The binder covers a surface of a GNAT-family acetyltransferase from Parvimonas where helices bearing aromatic and charged side chains meet strands and acidic loops. It is an 81-residue helical minibinder whose second helix makes most of the contacts.

Target: MIKLLTLEEIKNKKYEIAKIYKEVFKTDDSTADFLVTRIDESLGLNIIICGAFEEEKLIGFVYGVDFLKENWWAMQIDEKLPKGTDWYKNTFELNELAVLEKYQSKGYGKELMKCLIENFKGDKILLSTKKFENEKVINFYHKLGFKDLINPFEYPNGEYETSIVLYLNK

Starting binder: MKKTASEIVEDLAEEFEKGVKKIENLSAKKIIRFAVYFKDYPYKVAEANPDAKEEIKGFIEEVEEKIEELVEEAEKREAEQ

Computed backbone of the complex, before any changes:
Amino acid sequence: MIKLLTLEEIKNKKYEIAKIYKEVFKTDDSTADFLVTRIDESLGLNIIICGAFEEEKLIGFVYGVDFLKENWWAMQIDEKLPKGTDWYKNTFELNELAVLEKYQSKGYGKELMKCLIENFKGDKILLSTKKFENEKVINFYHKLGFKDLINPFEYPNGEYETSIVLYLNK
Amino acid sequence: MKKTASEIVEDLAEEFEKGVKKIENLSAKKIIRFAVYFKDYPYKVAEANPDAKEEIKGFIEEVEEKIEELVEEAEKREAEQ
């Protein structure tokens, strides 16, 4: 079952969401705690969280927020685009998509994205994902109608993986 | 050719300072939004550079302290309007 979470449900489930994040991305408690902070700080930005449930247990989620040009990621994107473009206006950012490993490849990711796409406010969604060794994920987004905005997208100083910025217009 | 942990942290600090100069005089809400998205980047760099992970965690703590200062300053400006 896929469900759009209310603000109250987001507040109640944010720790469970962070636990899923930790397990899916194989990270540590400090990174998971930071995700809780990101969610809390996003509550005033038209946050959308969709949850995937099996037998009343949260097994996956997608979340995003309204995009602000003052965020650091926006500044990196802006550096790569023609000046005078209002690319950030009416834009929603997909922040995280995660499904527990044993429930992957069963359509939950697609249904979570469908829930997000049907419910976000604005004209388009942006996201970034790694470019190399990632064909299945990139094809997943392309099949949903996402297109390349910046390919390749390099983070500063060559200290992180080459990425692609994707977008979807409504 | 492998960068030292100190070189990586210095690169991250330079990117942070560039960002701060663009947002330090804005509203508290906008400063917080910059910080949330910036902090995600050092976590990515730590993942890609595990030998520097502890130094990068220390840098993230410094970022958090600086952001708290900027937010407090912004809240004072907003209250003294």

All structures and binding outcomes here are a model's predictions, and none comes from an assay. Each mutant is compared with the baseline, the best design up to that point. Replacements are in the binder, and the residues they contact belong to the target.

The first mutant combines D11G, I32R and K39I. In helix 1, Asp11 lies against target Asn157 and the like-charged Glu159; in helix 2, Ile32 touches Glu41 and Lys39 touches Phe34. Predicted affinity is higher, and this becomes the baseline. Gly11 hydrogen-bonds to Asn157 through its backbone, Arg32 grazes Glu41, and Ile39 keeps the Phe34 contact. Less charge repulsion and a nonpolar partner for the ring may both help.

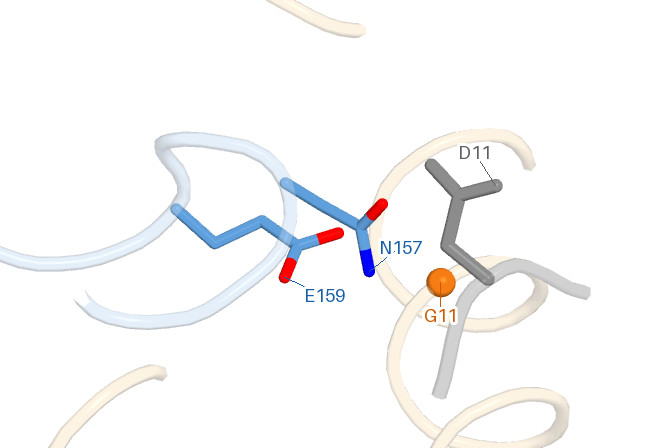
D11G near target Asn157 and Glu159, with the old side chain gray, the new one orange and target residues blue. These views use one predicted model apiece and draw its polar contacts as dashes; the text goes by what most predictions agree on, which may be fewer bonds.

L12F, E15D and Y37Q replace a leucine skimming Glu159, a glutamate on Pro156 and a tyrosine against Val65 and Asn71. The mutant ranks higher and is carried forward. Phe12 reaches Asn157, Asp15 stays on Pro156, and Gln37 hydrogen-bonds to Glu93 and the backbone of Trp72 and Trp73. An amide, able to both donate and accept hydrogen bonds, probably suits this polar site.

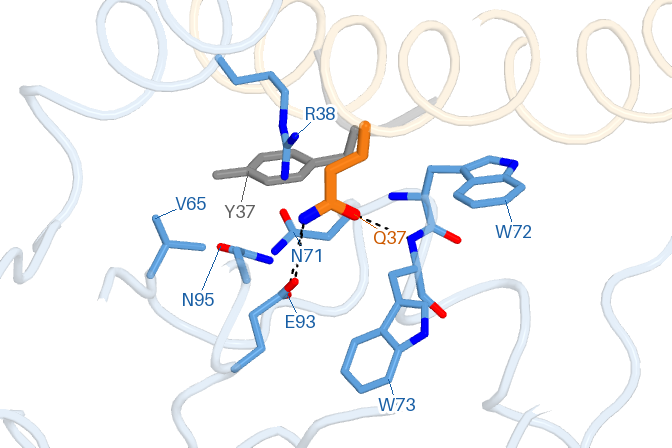
Y37Q among target Asn71, Trp72, Trp73 and Glu93.

I23V, Q37Y and I39V alter the binder's contact with Glu70, that hydrogen-bond network and its contact with Phe34, respectively. Predicted affinity is much lower. Val23 still touches Glu70, but Tyr37 trades the network for a bond to Arg38, and Val39 no longer holds Phe34. Either loss could matter.

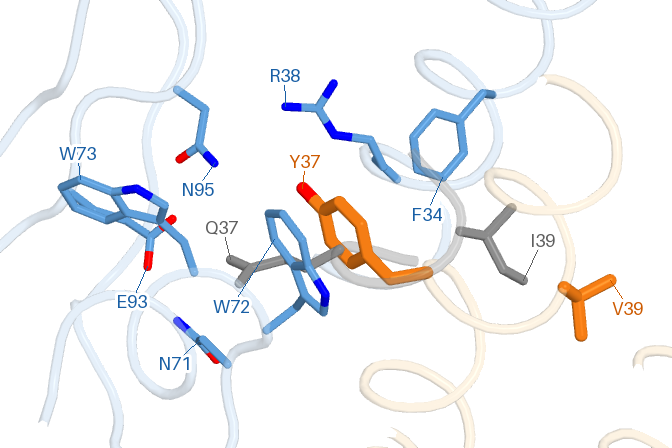
Q37Y and I39V with target Phe34, Arg38, Trp72 and Glu93.

D15S, R33I and F34L change residues resting on Pro156, on Leu45, and on Trp72 and Met75, in that order. The result is a far poorer predicted binder. Ser15 bonds to Trp72 and Glu159, and Ile33 stays on Leu45, but Leu34 moves to Leu68, Glu70 and Asn71. Losing the aromatic cover over Trp72 and Met75 is a plausible cause.

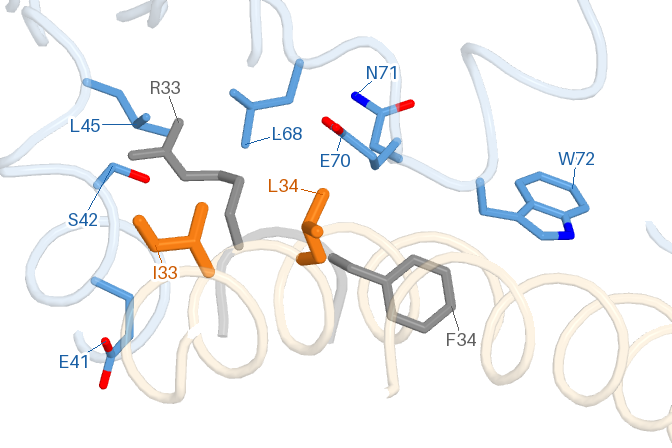
R33I and F34L near target Leu45, Leu68, Glu70 and Trp72.

F12Y, R32Y and K44R involve the phenylalanine on Asn157, the arginine on Glu41 and a lysine that touches Tyr160 and pairs with Glu96. This mutant is predicted to bind much worse. Tyr12 scarcely reaches Asn157, while Tyr32 and Arg44 keep their predecessors' partners. These modest changes do not explain so large a drop.

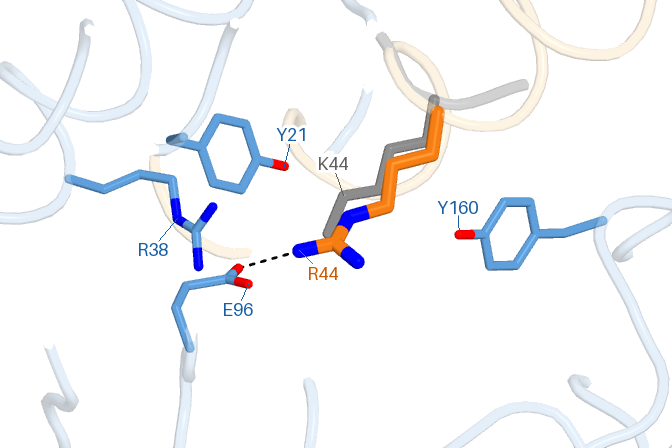
K44R with target Tyr21, Arg38, Glu96 and Tyr160.

F12T, Q37M, F38W and D40N affect the Asn157 contact, the glutamine's network, a ring on Trp72 and a salt bridge to Arg38. By the model, the mutant is far less likely to bind. It cannot be placed reliably on the target, so its contacts are unknown. Methionine lacks glutamine's amide and asparagine lacks aspartate's charge, which may contribute.

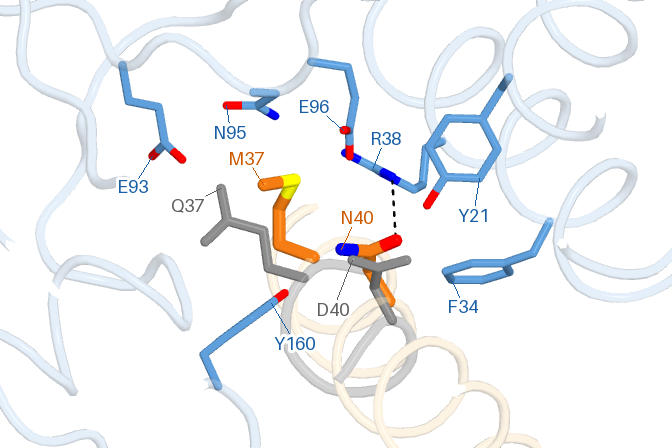
Q37M and D40N with target Arg38, Glu93 and Glu96.

In K22I, V36K and K53N, the outgoing lysines touch Met75 and pair with Asp28, respectively, and the valine sits against Phe34, Arg38 and Glu41. The mutant ranks far lower. Ile22 adds Lys69 and Glu70, Lys36 forms a salt bridge with Glu41 but leaves its other partners, and Asn53 loses Asp28. The binder shifts on the target, suggesting that the new ion pair cannot offset disturbed packing.

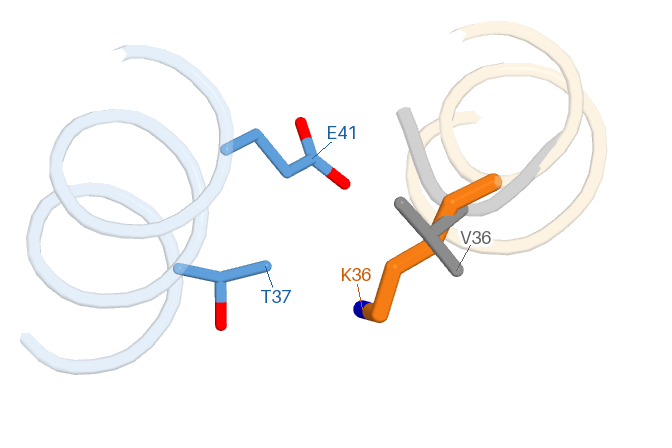
V36K near target Thr37 and Glu41, with the old binder laid onto the new pose.

I8Y, D40L and Y41V replace an isoleucine on Glu159, the aspartate paired with Arg38 and a tyrosine among Trp72, Tyr155 and Tyr160. Predicted affinity falls steeply. Tyr8 only brushes Asn157, Leu40 retains just Phe34, and Val41 touches Glu159 but loses Tyr155. The missing salt bridge and a poorly filled aromatic site are likely costs.

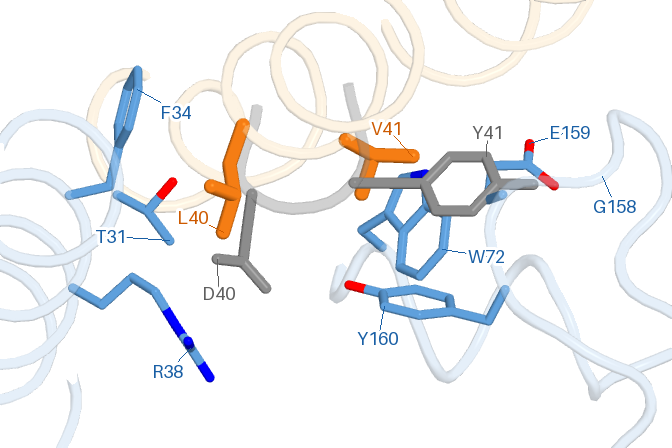
Y41V and D40L with target Phe34, Arg38, Trp72 and Tyr160.

D15L, I39F and A48K change residues on Pro156, on Phe34 and at the edge of Glu159. This is a much poorer predicted binder. Leu15 and Phe39 keep those partners, and Lys48 gains Tyr160 and a salt bridge to Glu161. Contacts elsewhere with Glu41, Glu70 and Trp72 lapse, but the cause remains unclear.

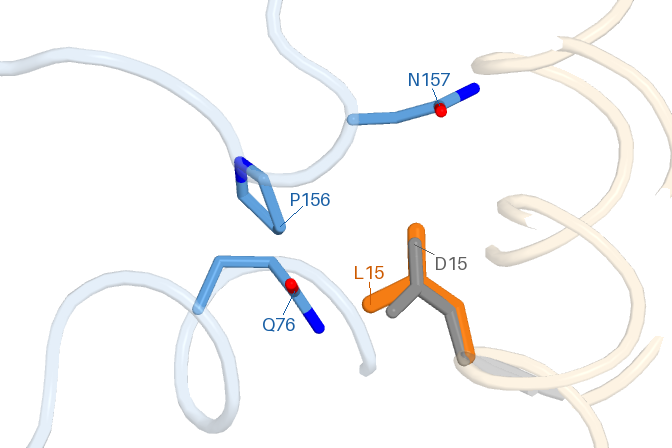
D15L beside target Gln76, Pro156 and Asn157.

L26M, R33Q, F34L and V36I cover a loop residue skimming Glu70 and three helix 2 residues whose partners include Leu45, Trp72 and Arg38. The mutant is predicted to bind far worse, and the model finds no dependable placement for it. F34L recurs here, which hints that the ring matters, although position 33 changes in both cases too.

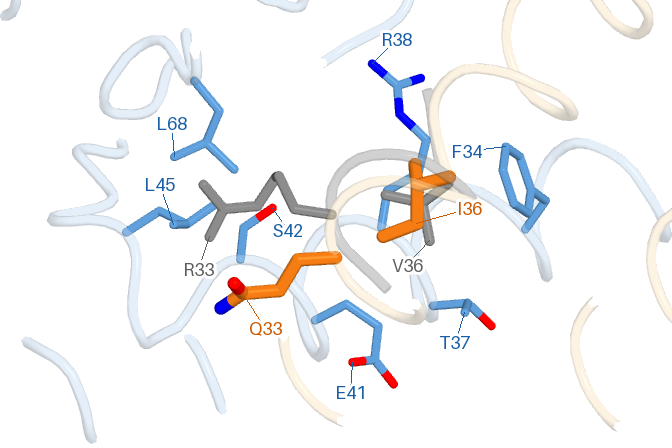
R33Q and V36I with target Arg38, Glu41, Leu45 and Leu68.

G11D, Y41F and E47N replace the glycine near Asn157, the tyrosine in the aromatic site and a glutamate bonded to Thr31 and the Asp28 backbone. Predicted affinity is about the same, so the baseline stands. Asp11 touches Asn157, Phe41 keeps all three aromatic partners, and Asn47 retains the backbone bond but loses Thr31. The tyrosine hydroxyl seems dispensable, and glycine at 11 not essential.

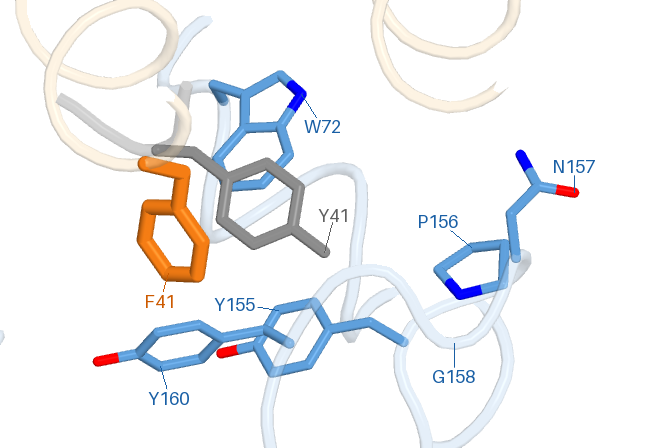
Y41F among target Trp72, Tyr155 and Tyr160.

Y41F next accompanies E47D, A48R and N49R. Besides the same tyrosine and glutamate, these replace an alanine and a loop asparagine that hardly reach Glu159. The mutant is a better predicted binder and becomes the baseline. Phe41 adds Pro156, Asp47 bonds to Thr27, Arg48 lies on Tyr160 and pairs with Glu161, and Arg49 pairs with Glu159. Charge matching with this acidic loop may help, though Lys48 made the same bridge in a mutant that ranked far lower.

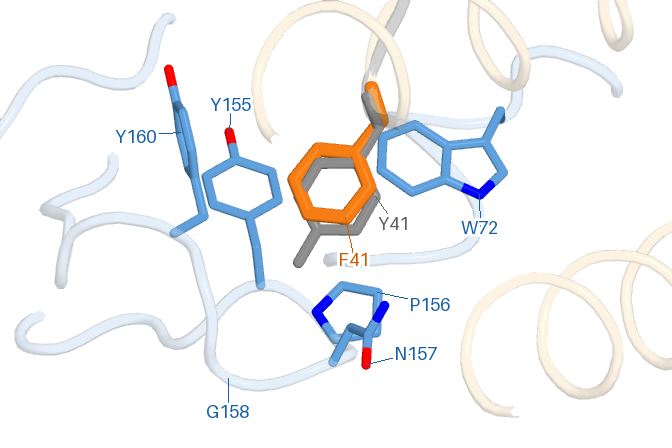
Y41F with target Trp72, Tyr155, Pro156 and Tyr160.

K22I, V36W, D40Y and F41M alter the Met75 contact, two residues against Arg38 and the ring in the aromatic site. The mutant ranks much lower. Ile22 adds Glu70, Trp36 leaves Arg38 for Phe34, Tyr40 exchanges the salt bridge for a hydrogen bond to Glu96, and Met41 loses Pro156. The binder's Phe34 also comes off Trp72, so added bulk may be displacing helix 2.

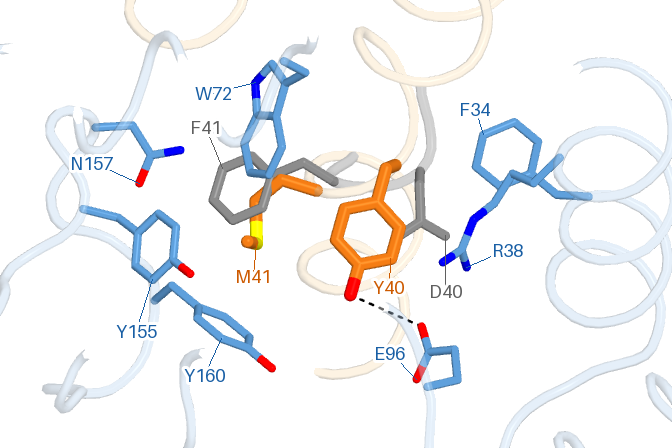
D40Y and F41M with target Arg38, Trp72, Glu96 and Tyr155.

K30A, F38L and K57H replace a lysine on Glu70, a ring on Trp72 and a helix 3 lysine bonded to Ser30. Predicted affinity is essentially unchanged, and the baseline is kept. Ala30 and His57 make only faint contact, while Leu38 still rests on Trp72. The lysines appear to add little, and position 38 apparently needs no ring.

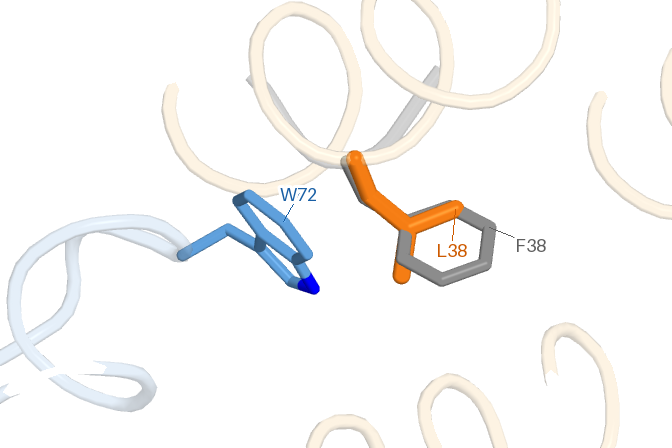
F38L against target Trp72.

Q37Y, Y43F, R48D and R49N change the networked glutamine, a tyrosine on Ser30, Thr31 and Phe34, and both arginines at the acidic loop. Binding is far less likely, by the model. Phe43 keeps its partners, but Tyr37 turns to Arg38 and Ser42, Asp48 puts a negative charge beside Glu161, and Asn49 lets go of Glu159. Lost hydrogen bonds and unfavorable charge probably compound each other.

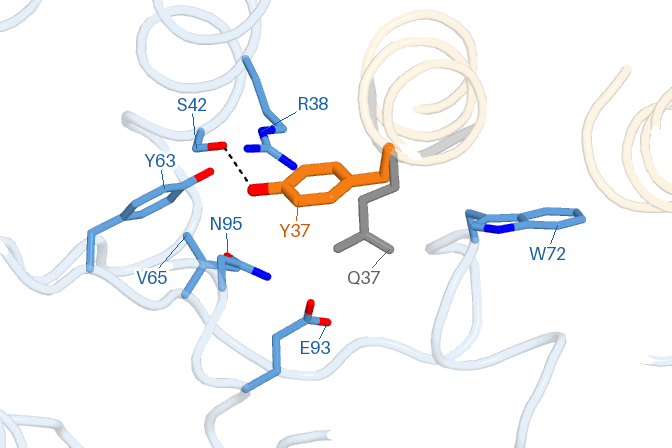
Q37Y with target Arg38, Ser42, Trp72 and Glu93.

K29R, Q37E and I39L replace a lysine skimming Gly44, the same glutamine and the isoleucine on Phe34. Predicted affinity is lower. Arg29 grazes Leu45 and Leu39 stays on Phe34, while Glu37 loses the hydrogen bonds. Although shaped like glutamine, glutamate lacks its donor group and probably repels Glu93.

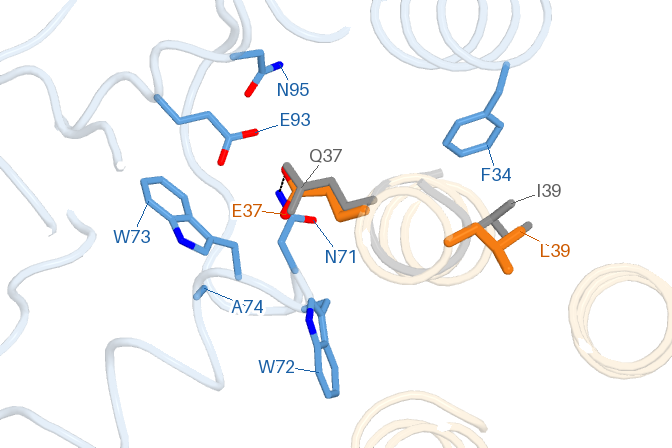
Q37E and I39L with target Phe34, Asn71, Trp72 and Glu93.

The best design carries D11G, L12F, E15D, I32R, Y37Q, K39I, Y41F, E47D, A48R and N49R. It is predicted to bind far better than the starting binder, with a confidently modelled interface.

Final binder: MKKTASEIVEGFAEDFEKGVKKIENLSAKKIRRFAVQFIDFPYKVADRRPDAKEEIKGFIEEVEEKIEELVEEAEKREAEQ

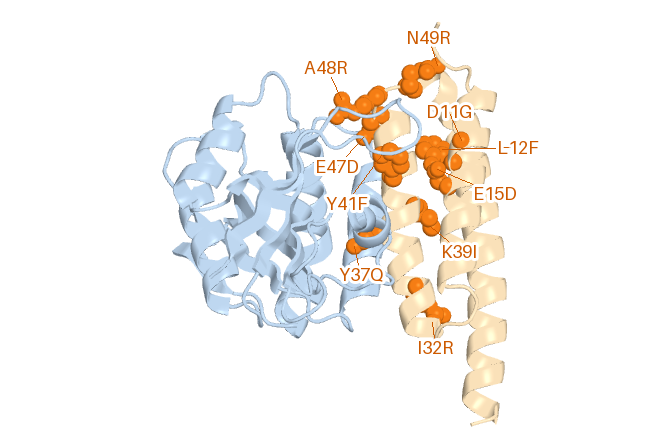
The final complex, with the target pale blue, the binder pale orange and side chains that differ from the start as orange spheres.

Because every mutant combines replacements, the preferences at single positions are inferences. The predictions favor an interface carried by helix 2, with glutamine at binder position 37 bonding to target Glu93 and the backbone of Trp72 and Trp73. They favor phenylalanine at 34 over Trp72 and Met75, an aromatic ring at 41 among Trp72, Tyr155 and Tyr160, a compact valine at 36, and isoleucine at 39 against target Phe34. Charges are best matched, with aspartate at 40 facing Arg38 and arginines at 33, 48 and 49 facing Glu70, Glu161 and Glu159. Positions 11, 30, 38, 47 and 57 look more tolerant. The predictions argue against tyrosine, methionine or glutamate at 37, larger residues at 36, an uncharged residue at 40, and removing the rings at 34 or 41.